# Substitutions in a nanobody directed at a microsporidian Sm domain protein

The surface covered by this nanobody lay on an Sm domain-containing protein from Nematocida ausubeli, where a short helix met the edge of a sheet. It combined leucines and aromatic rings with polar and acidic side chains. All structures and changes in binding described here were computed, and none was measured.

Target sequence: MNGYETLLHFLNKKITILVKCNGEMERVSGKLQGFDEHMNVLLCSKSSTVLYLTKHIIEYILPRENHS

Starting nanobody sequence: EVQLVESGGGLVQPGGSLRLSCTTSTSMSLVRAAGWYRQAPGKQRELVASITSGGRTDYADSMKGRFTISRDNARNTVFLEMNNLTTEDTAVYYCNALVRQRTGMSILYWGQGTQVTVSS

Structure prediction before any mutation:
Amino acid sequence: MNGYETLLHFLNKKITILVKCNGEMERVSGKLQGFDEHMNVLLCSKSSTVLYLTKHIIEYILPRENHS
Amino acid sequence: EVQLVESGGGLVQPGGSLRLSCTTSTSMSLVRAAGWYRQAPGKQRELVASITSGGRTDYADSMKGRFTISRDNARNTVFLEMNNLTTEDTAVYYCNALVRQRTGMSILYWGQGTQVTVSS
Repeated sequence: MNGYETLLHFLNKKITILVKCNGEMERVSGKLQGFDEHMNVLLCSKSSTVLYLTKHIIEYILPRENHS
Repeated sequence: EVQLVESGGGLVQPGGSLRLSCTTSTSMSLVRAAGWYRQAPGKQRELVASITSGGRTDYADSMKGRFTISRDNARNTVFLEMNNLTTEDTAVYYCNALVRQRTGMSILYWGQGTQVTVSS
């Protein structure tokens, strides 16, 4: 399953990404509101929606979809 | 800008049926996934049913056997058939759709909702 198909499973769900900015790493969480085939993601938190580019994302931390 | 319009809500007696429609302003060929959600007073919005462009469907456990999601690409419409309704199905029902843009980004859009009231 490619990354695009994986993100489809988490549509409208809270995900976390680890982003690197100015040599510092930051965890960012939000509801997944959009994405593309390059794994750029549109996340919404506190009614603010932000596009995060794949080149700045170190890791996608996705919740277990079928968590038992 | 993509617009989703729900219709078909209303007042129905327990045991009754309703069919909700969600009409998109764009071609269904661009809709990668669509779904129906509901929100009862004082509760969080919850998934009812979803359908992908490939036709795979998912239902919340409490809706299985009573509700059916479908899509009609020729009419740019997603349907929710609701049968054997109870008062606990009373809620505002929202459709959403993940729509591919010309840029390649797929973006989630929501309708404004339609009220379903189940009451004797």

Numbering runs sequentially along each chain, not by an antibody scheme. The binder's CDR3 loop initially made most of the contacts, with backbone hydrogen bonds to target Gln33 and Phe35. Each variant was made from, and compared with, the best design so far.

## L108E

Binder Leu108, in CDR3, rested against target Leu11, Asn12 and Gln33, and its backbone hydrogen-bonded to that of Gln33. Following L108E, the complex showed greatly impaired predicted binding. The variant could not be placed reliably on the target. A carboxylate is costly to strip of water, and this partly nonpolar site probably offered little in return.

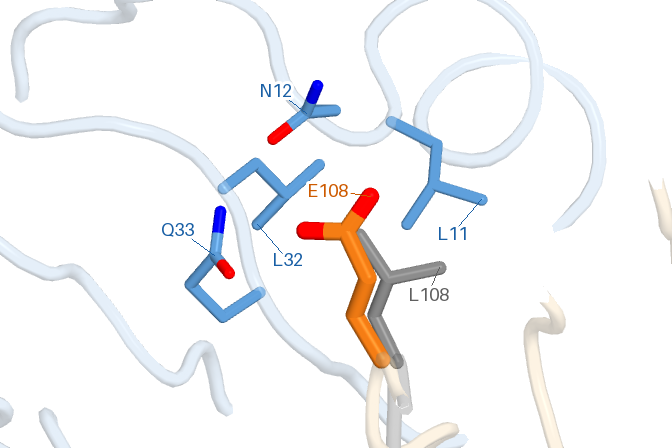
L108E laid onto the earlier design's pose, with the old side chain in gray, the new one in orange, and target Leu11, Asn12, Leu32 and Gln33 in blue. Dashes in these pictures mark polar contacts in a single prediction; the discussion ignores those that don't recur across predictions.

## R32Q

Binder Arg32, in CDR1, lay against target Tyr4 and formed a hydrogen bond with it. Once R32Q was introduced, the modelled interaction strengthened, and the substitution was kept. Gln32 only grazed Tyr4, so the contacts did not explain the gain. Possibly the arginine had cost more in lost hydration and flexibility than its bond repaid.

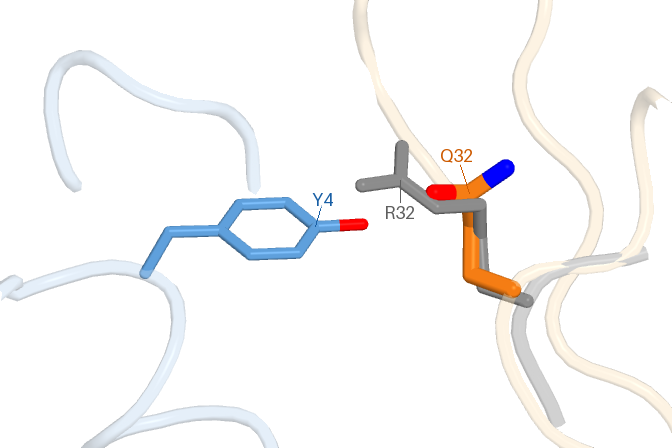
R32Q beside target Tyr4.

## L98V

Binder Leu98, in CDR3, made nonpolar contact with target Leu11 and Phe35. L98V was predicted to disfavor binding strongly, and no dependable arrangement of the complex emerged. Valine is also hydrophobic, but it is shorter and branches closer to the backbone, so it probably could not fill the same space.

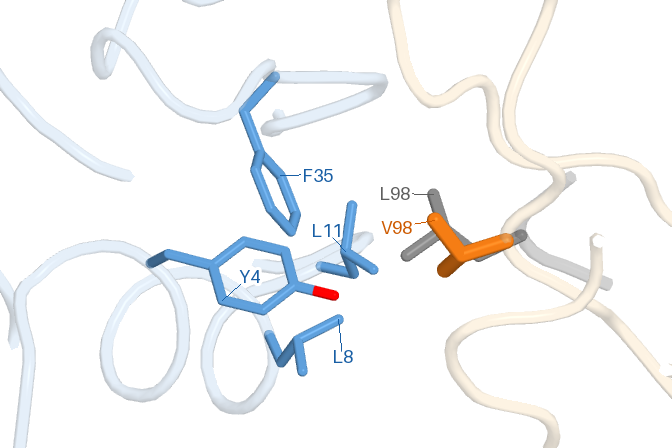
L98V with target Tyr4, Leu8, Leu11 and Phe35.

## A33K

Binder Ala33, in CDR1, only brushed target Leu8. Following A33K, the complex showed improved predicted binding, and the lysine was carried forward alongside Gln32.

Lys33 hydrogen-bonded to the backbone of Leu8 and lay along Leu8 and Leu11, while binder Ile107 gained contact with target Leu42. Both parts of lysine seemed useful here: a hydrocarbon stem to cover the leucines and an amino tip to meet a backbone carbonyl.

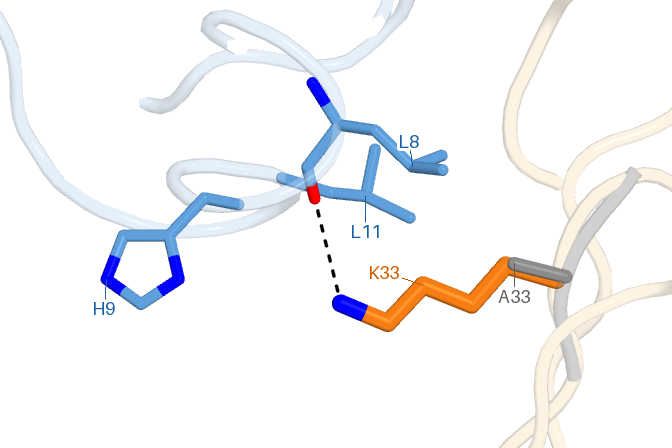
A33K with target Leu8, His9 and Leu11.

## K33D

The newly installed binder Lys33 covered target Leu8 and Leu11 and bonded to the Leu8 backbone. Once K33D was introduced, the computed interaction weakened sharply, and the binder's position became uncertain. Aspartate lacks the long stem and cannot normally donate a hydrogen bond, so it presumably failed at both of lysine's roles.

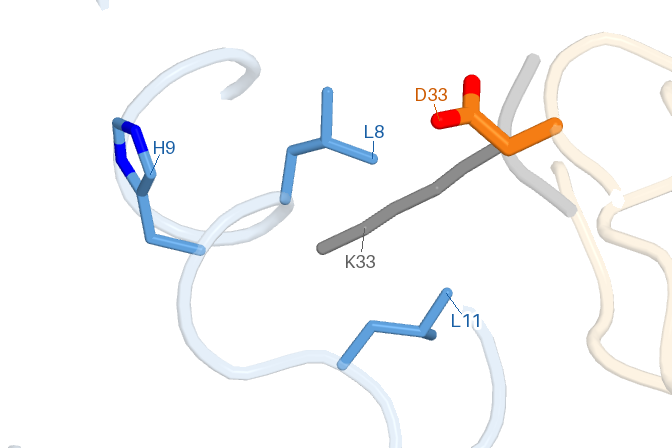
K33D with target Leu8, His9 and Leu11.

## R100N

Binder Arg100, in CDR3, formed a salt bridge with Glu37 in a loop of the target. R100N heavily disfavored binding in the prediction. Asn100 kept no consistent contact with the target. Although polar, asparagine is short and uncharged, which probably left it unable to engage the glutamate.

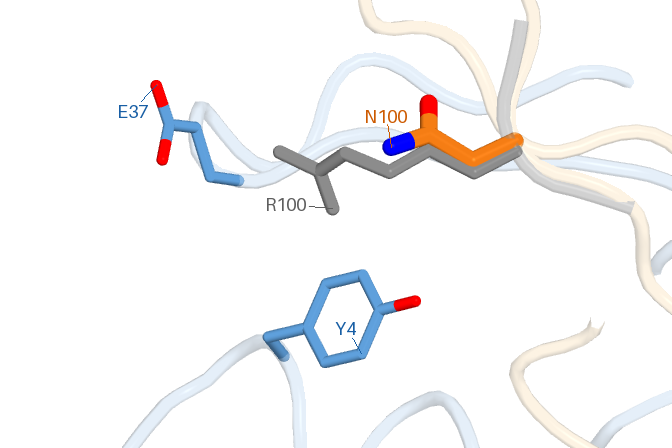
R100N with target Tyr4 and Glu37.

## R100I

R100I put a branched hydrocarbon in place of the binder arginine that paired with target Glu37. Following this substitution, predicted binding was severely impaired. Ile100 found no lasting partner, and binder Lys33 lost its hydrogen bond to target Leu8. Binder Met105 gained contacts with target Asn40 and Leu51, but these apparently could not offset the lost polar interactions.

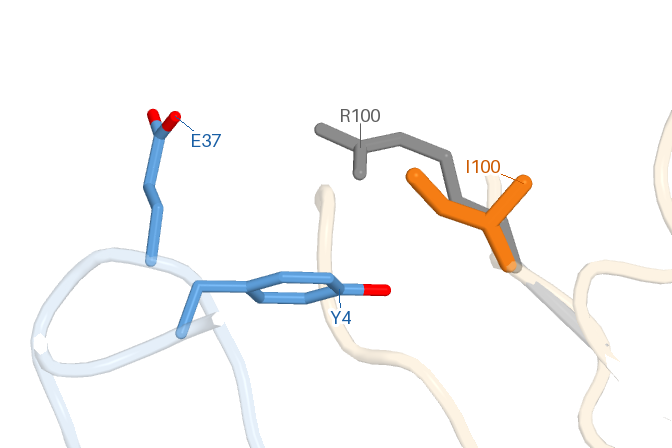
R100I with target Tyr4 and Glu37.

## G104A

Binder Gly104, in CDR3, made only glancing contact with target Phe35 and Asp36. Once G104A was introduced, the modelled interaction weakened. Ala104 touched the same residues just as lightly, so the contacts offered no explanation. Glycine permits backbone angles that alanine resists, and the loop may have relied on that freedom.

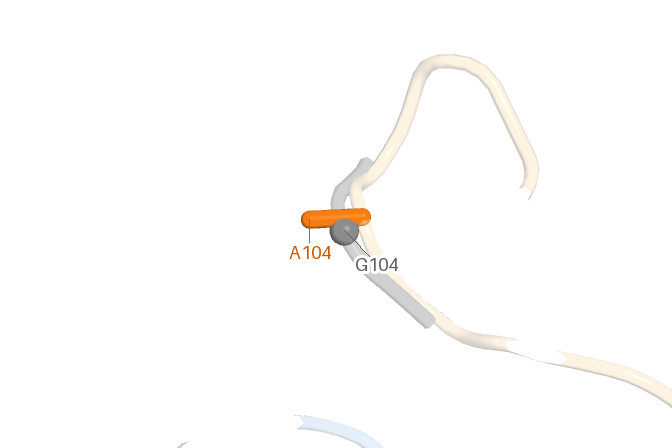
G104A, with no target residue near enough to be drawn.

## K33S

K33S shortened the binder lysine that lay over target Leu8 and Leu11 and bonded to the Leu8 backbone. It was predicted to disfavor binding greatly. Ser33 scarcely reached Leu8, much like the original alanine. Serine can donate a hydrogen bond, so the result suggested that a donor here also needed length.

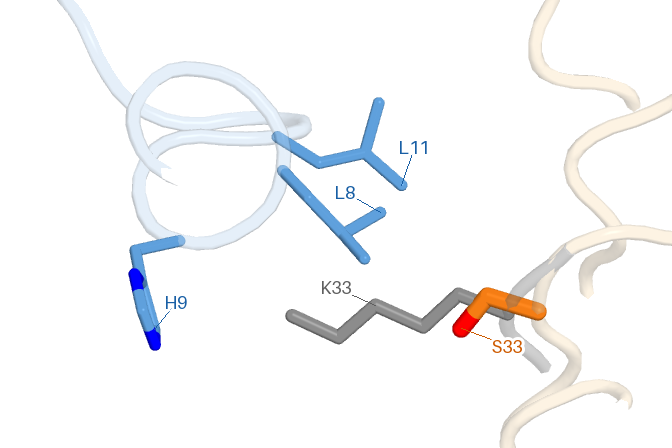
K33S with target Leu8, His9 and Leu11.

## M105T

Binder Met105, in CDR3, rested on target Phe35 and Asp36. Following M105T, the complex showed much poorer predicted binding, with no well-defined placement of the binder. Methionine's long, pliable side chain can mold itself to an aromatic ring, whereas the short, more polar threonine probably could not cover that surface.

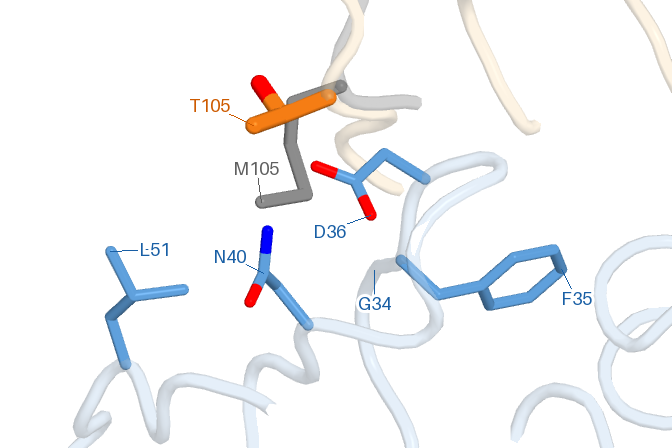
M105T laid onto the earlier design's pose, with target Gly34, Phe35, Asp36, Asn40 and Leu51.

## T52D

Binder Thr52, in CDR2, sat at the margin of the interface and just touched target Leu8. Once T52D was introduced, the computed interaction weakened.

Asp52 made no persistent contact with the target. Binder Lys33 lost its bond to the Leu8 backbone, and binder Trp110 lost contact with target Asn12. The new negative charge may have drawn the lysine away from its partner.

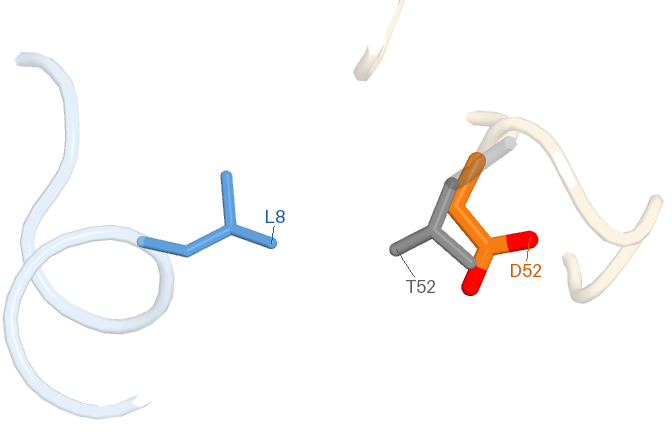
T52D beside target Leu8.

## R100H

R100H placed an imidazole ring where binder Arg100 had formed its salt bridge with target Glu37. The substitution disfavored predicted binding, though less severely than asparagine or isoleucine had. His100 held no stable contact with the target. Histidine is shorter than arginine and mostly uncharged at neutral pH, which probably cost the ion pair. The contacts did not explain why this loss was milder.

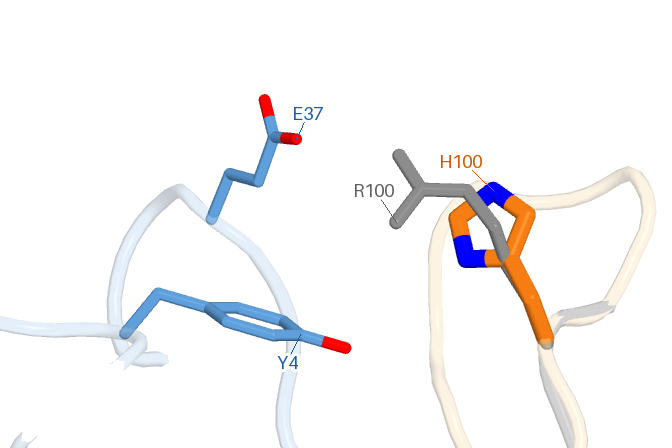
R100H with target Tyr4 and Glu37.

## R100F

R100F exchanged the binder's partner for target Glu37, Arg100, for a large nonpolar ring. Following the exchange, the complex showed greatly impaired predicted binding, and Phe100 did not settle against the target.

Binder Met105 again gained contact with target Asn40 and Leu51, but Lys33 lost its bond to target Leu8, and binder Ile107 left target Leu42. Bulk, it appeared, could not stand in for charge.

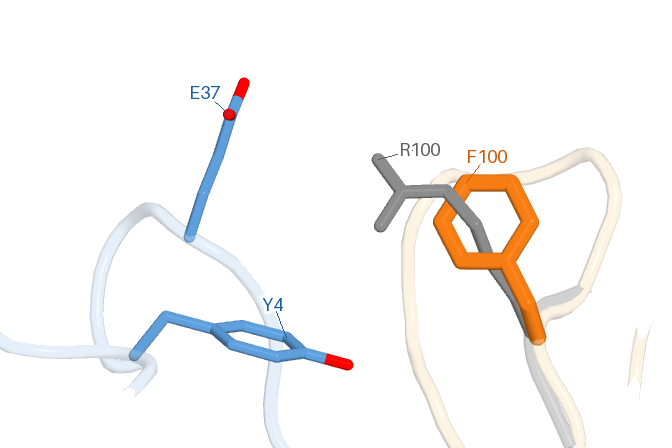
R100F with target Tyr4 and Glu37.

## L108S

Binder Leu108 still lay against target Leu11, Asn12 and Gln33, with a backbone bond to Gln33. Once L108S was introduced, the modelled interaction strengthened, and this variant became the best design so far.

Ser108 gave up the Leu11 contact, kept both the packing and the backbone bond with Gln33, and hydrogen-bonded to Asn12. Binder Asn96 and framework Tyr37 also formed hydrogen bonds to Asn12, with Tyr37 resting against it too. The small, neutral hydroxyl probably left room for polar partners to gather around the target's amide, something the longer, charged glutamate had apparently not achieved.

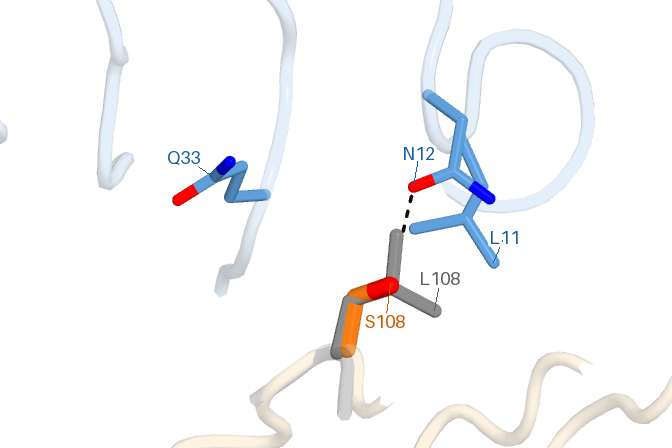
L108S with target Leu11, Asn12 and Gln33.

## S106A

Binder Ser106, in CDR3, hydrogen-bonded to target Tyr4 and paired through its backbone with Phe35. S106A had an essentially neutral influence on predicted binding, and serine was retained. Ala106 lost the Tyr4 bond but preserved the backbone pairing. The hydroxyl thus seemed to add little, perhaps because water could satisfy the tyrosine equally well.

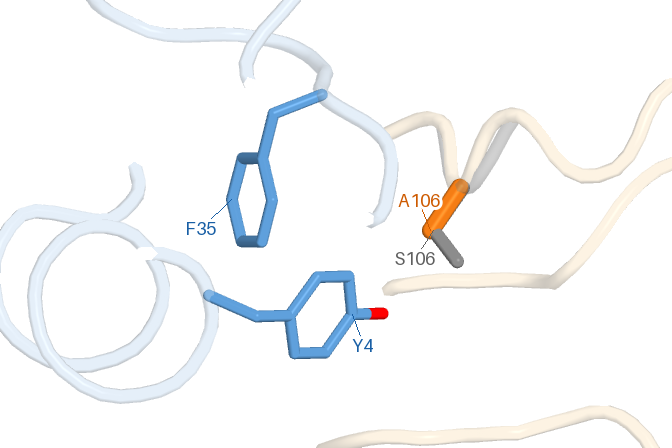
S106A with target Tyr4 and Phe35.

## T103S

Binder Thr103 belonged to CDR3 but had no sustained contact with the target. Following T103S, the complex showed nearly unchanged predicted binding, and the substitution was not adopted. Ser103 likewise stayed clear of the target, so the missing methyl group probably mattered little.

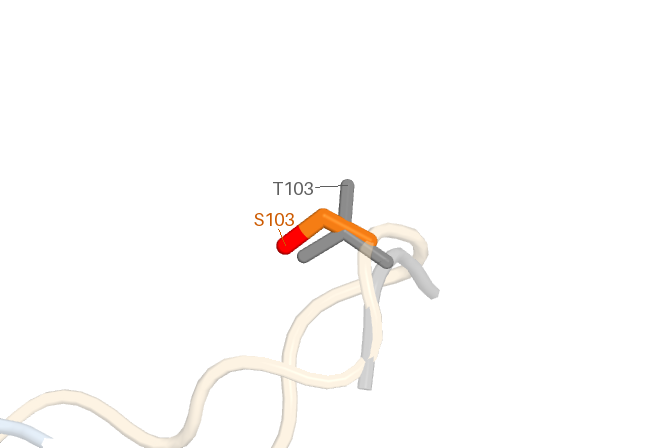
T103S, with no target residue close enough to be shown.

## L98W

L98W enlarged the binder leucine that sat against target Leu11 and Phe35. Once it was introduced, the computed interaction weakened drastically, and no trustworthy pose was obtained. The rigid indole was probably too large for the space. Together with the valine result, this suggested that the site selected for shape as well as hydrophobicity.

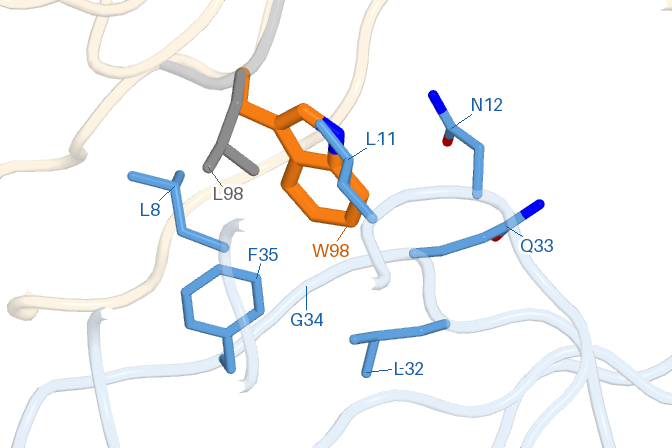
L98W laid onto the earlier design's pose, with target Leu8, Leu11, Asn12, Leu32, Gln33, Gly34 and Phe35.

## R56Y

Binder Arg56, in CDR2, had no regular partner on the target. R56Y was predicted to have little influence on binding, and arginine stayed in place. Tyr56 also made no lasting contact. Trading a charge for an aromatic ring presumably meant little at a position that did not engage the target.

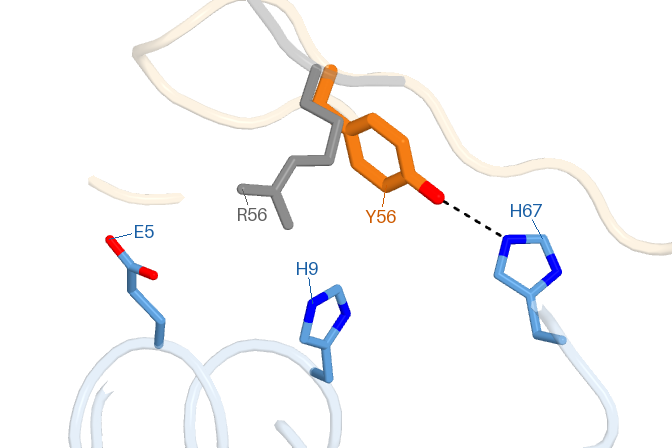
R56Y with target Glu5, His9 and His67.

## L98R

L98R brought a long, positively charged side chain to the binder position where leucine met target Leu11 and Phe35. Following this substitution, predicted binding was severely impaired, and the binder could not be positioned with confidence. Arginine probably fitted the space poorly and carried the added cost of burying a charge among nonpolar groups.

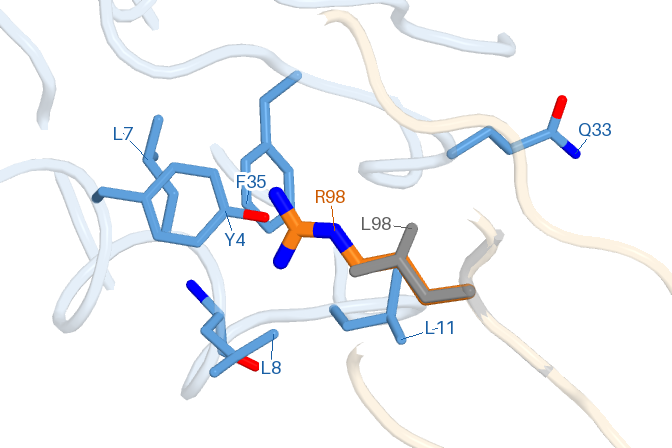
L98R laid onto the earlier design's pose, with target Tyr4, Leu7, Leu8, Leu11, Gln33 and Phe35.

## The final design and what the target asked of it

The best design overall carried R32Q+A33K+L108S. It was predicted to bind far better than the starting nanobody, and its interface was modelled with confidence.

Final nanobody sequence: EVQLVESGGGLVQPGGSLRLSCTTSTSMSLVQKAGWYRQAPGKQRELVASITSGGRTDYADSMKGRFTISRDNARNTVFLEMNNLTTEDTAVYYCNALVRQRTGMSISYWGQGTQVTVSS

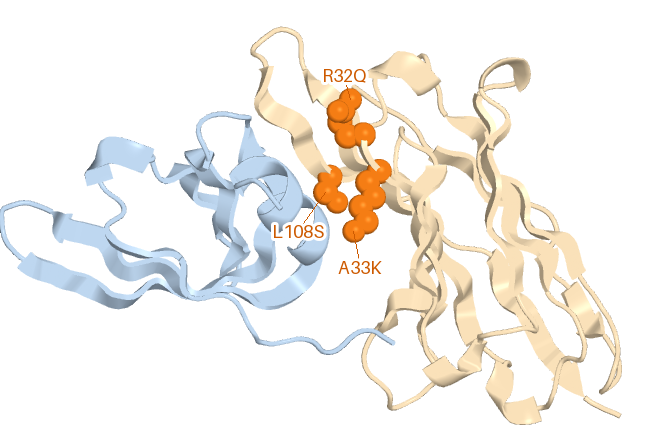
The whole final complex, with the target in pale blue, the binder in pale orange and the side chains that differ from the start as orange spheres.

The predictions favored closely fitted nonpolar side chains over target Leu11 and Phe35: leucine at binder position 98 and methionine at 105. Around these they favored long, positively charged residues, with Arg100 reaching target Glu37 and Lys33 covering target Leu8 and Leu11 while bonding to the Leu8 backbone.

Target Asn12 was best served by a small, neutral polar residue at binder position 108, joined by binder Tyr37, Asn96 and Trp110. The backbones of binder residues 106 and 108 paired with target Phe35 and Gln33. Side-chain hydrogen bonds to target Tyr4 appeared dispensable, since glutamine was preferred to arginine at 32 and alanine was tolerated at 106. Binder positions 56 and 103 were indifferent to the substitutions tried.

The predictions argued against a smaller, bulkier or charged residue at binder position 98, short side chains at 33 and 105, loss of the positive charge at 100, alanine in place of Gly104, and acidic residues at 33, 52 or 108.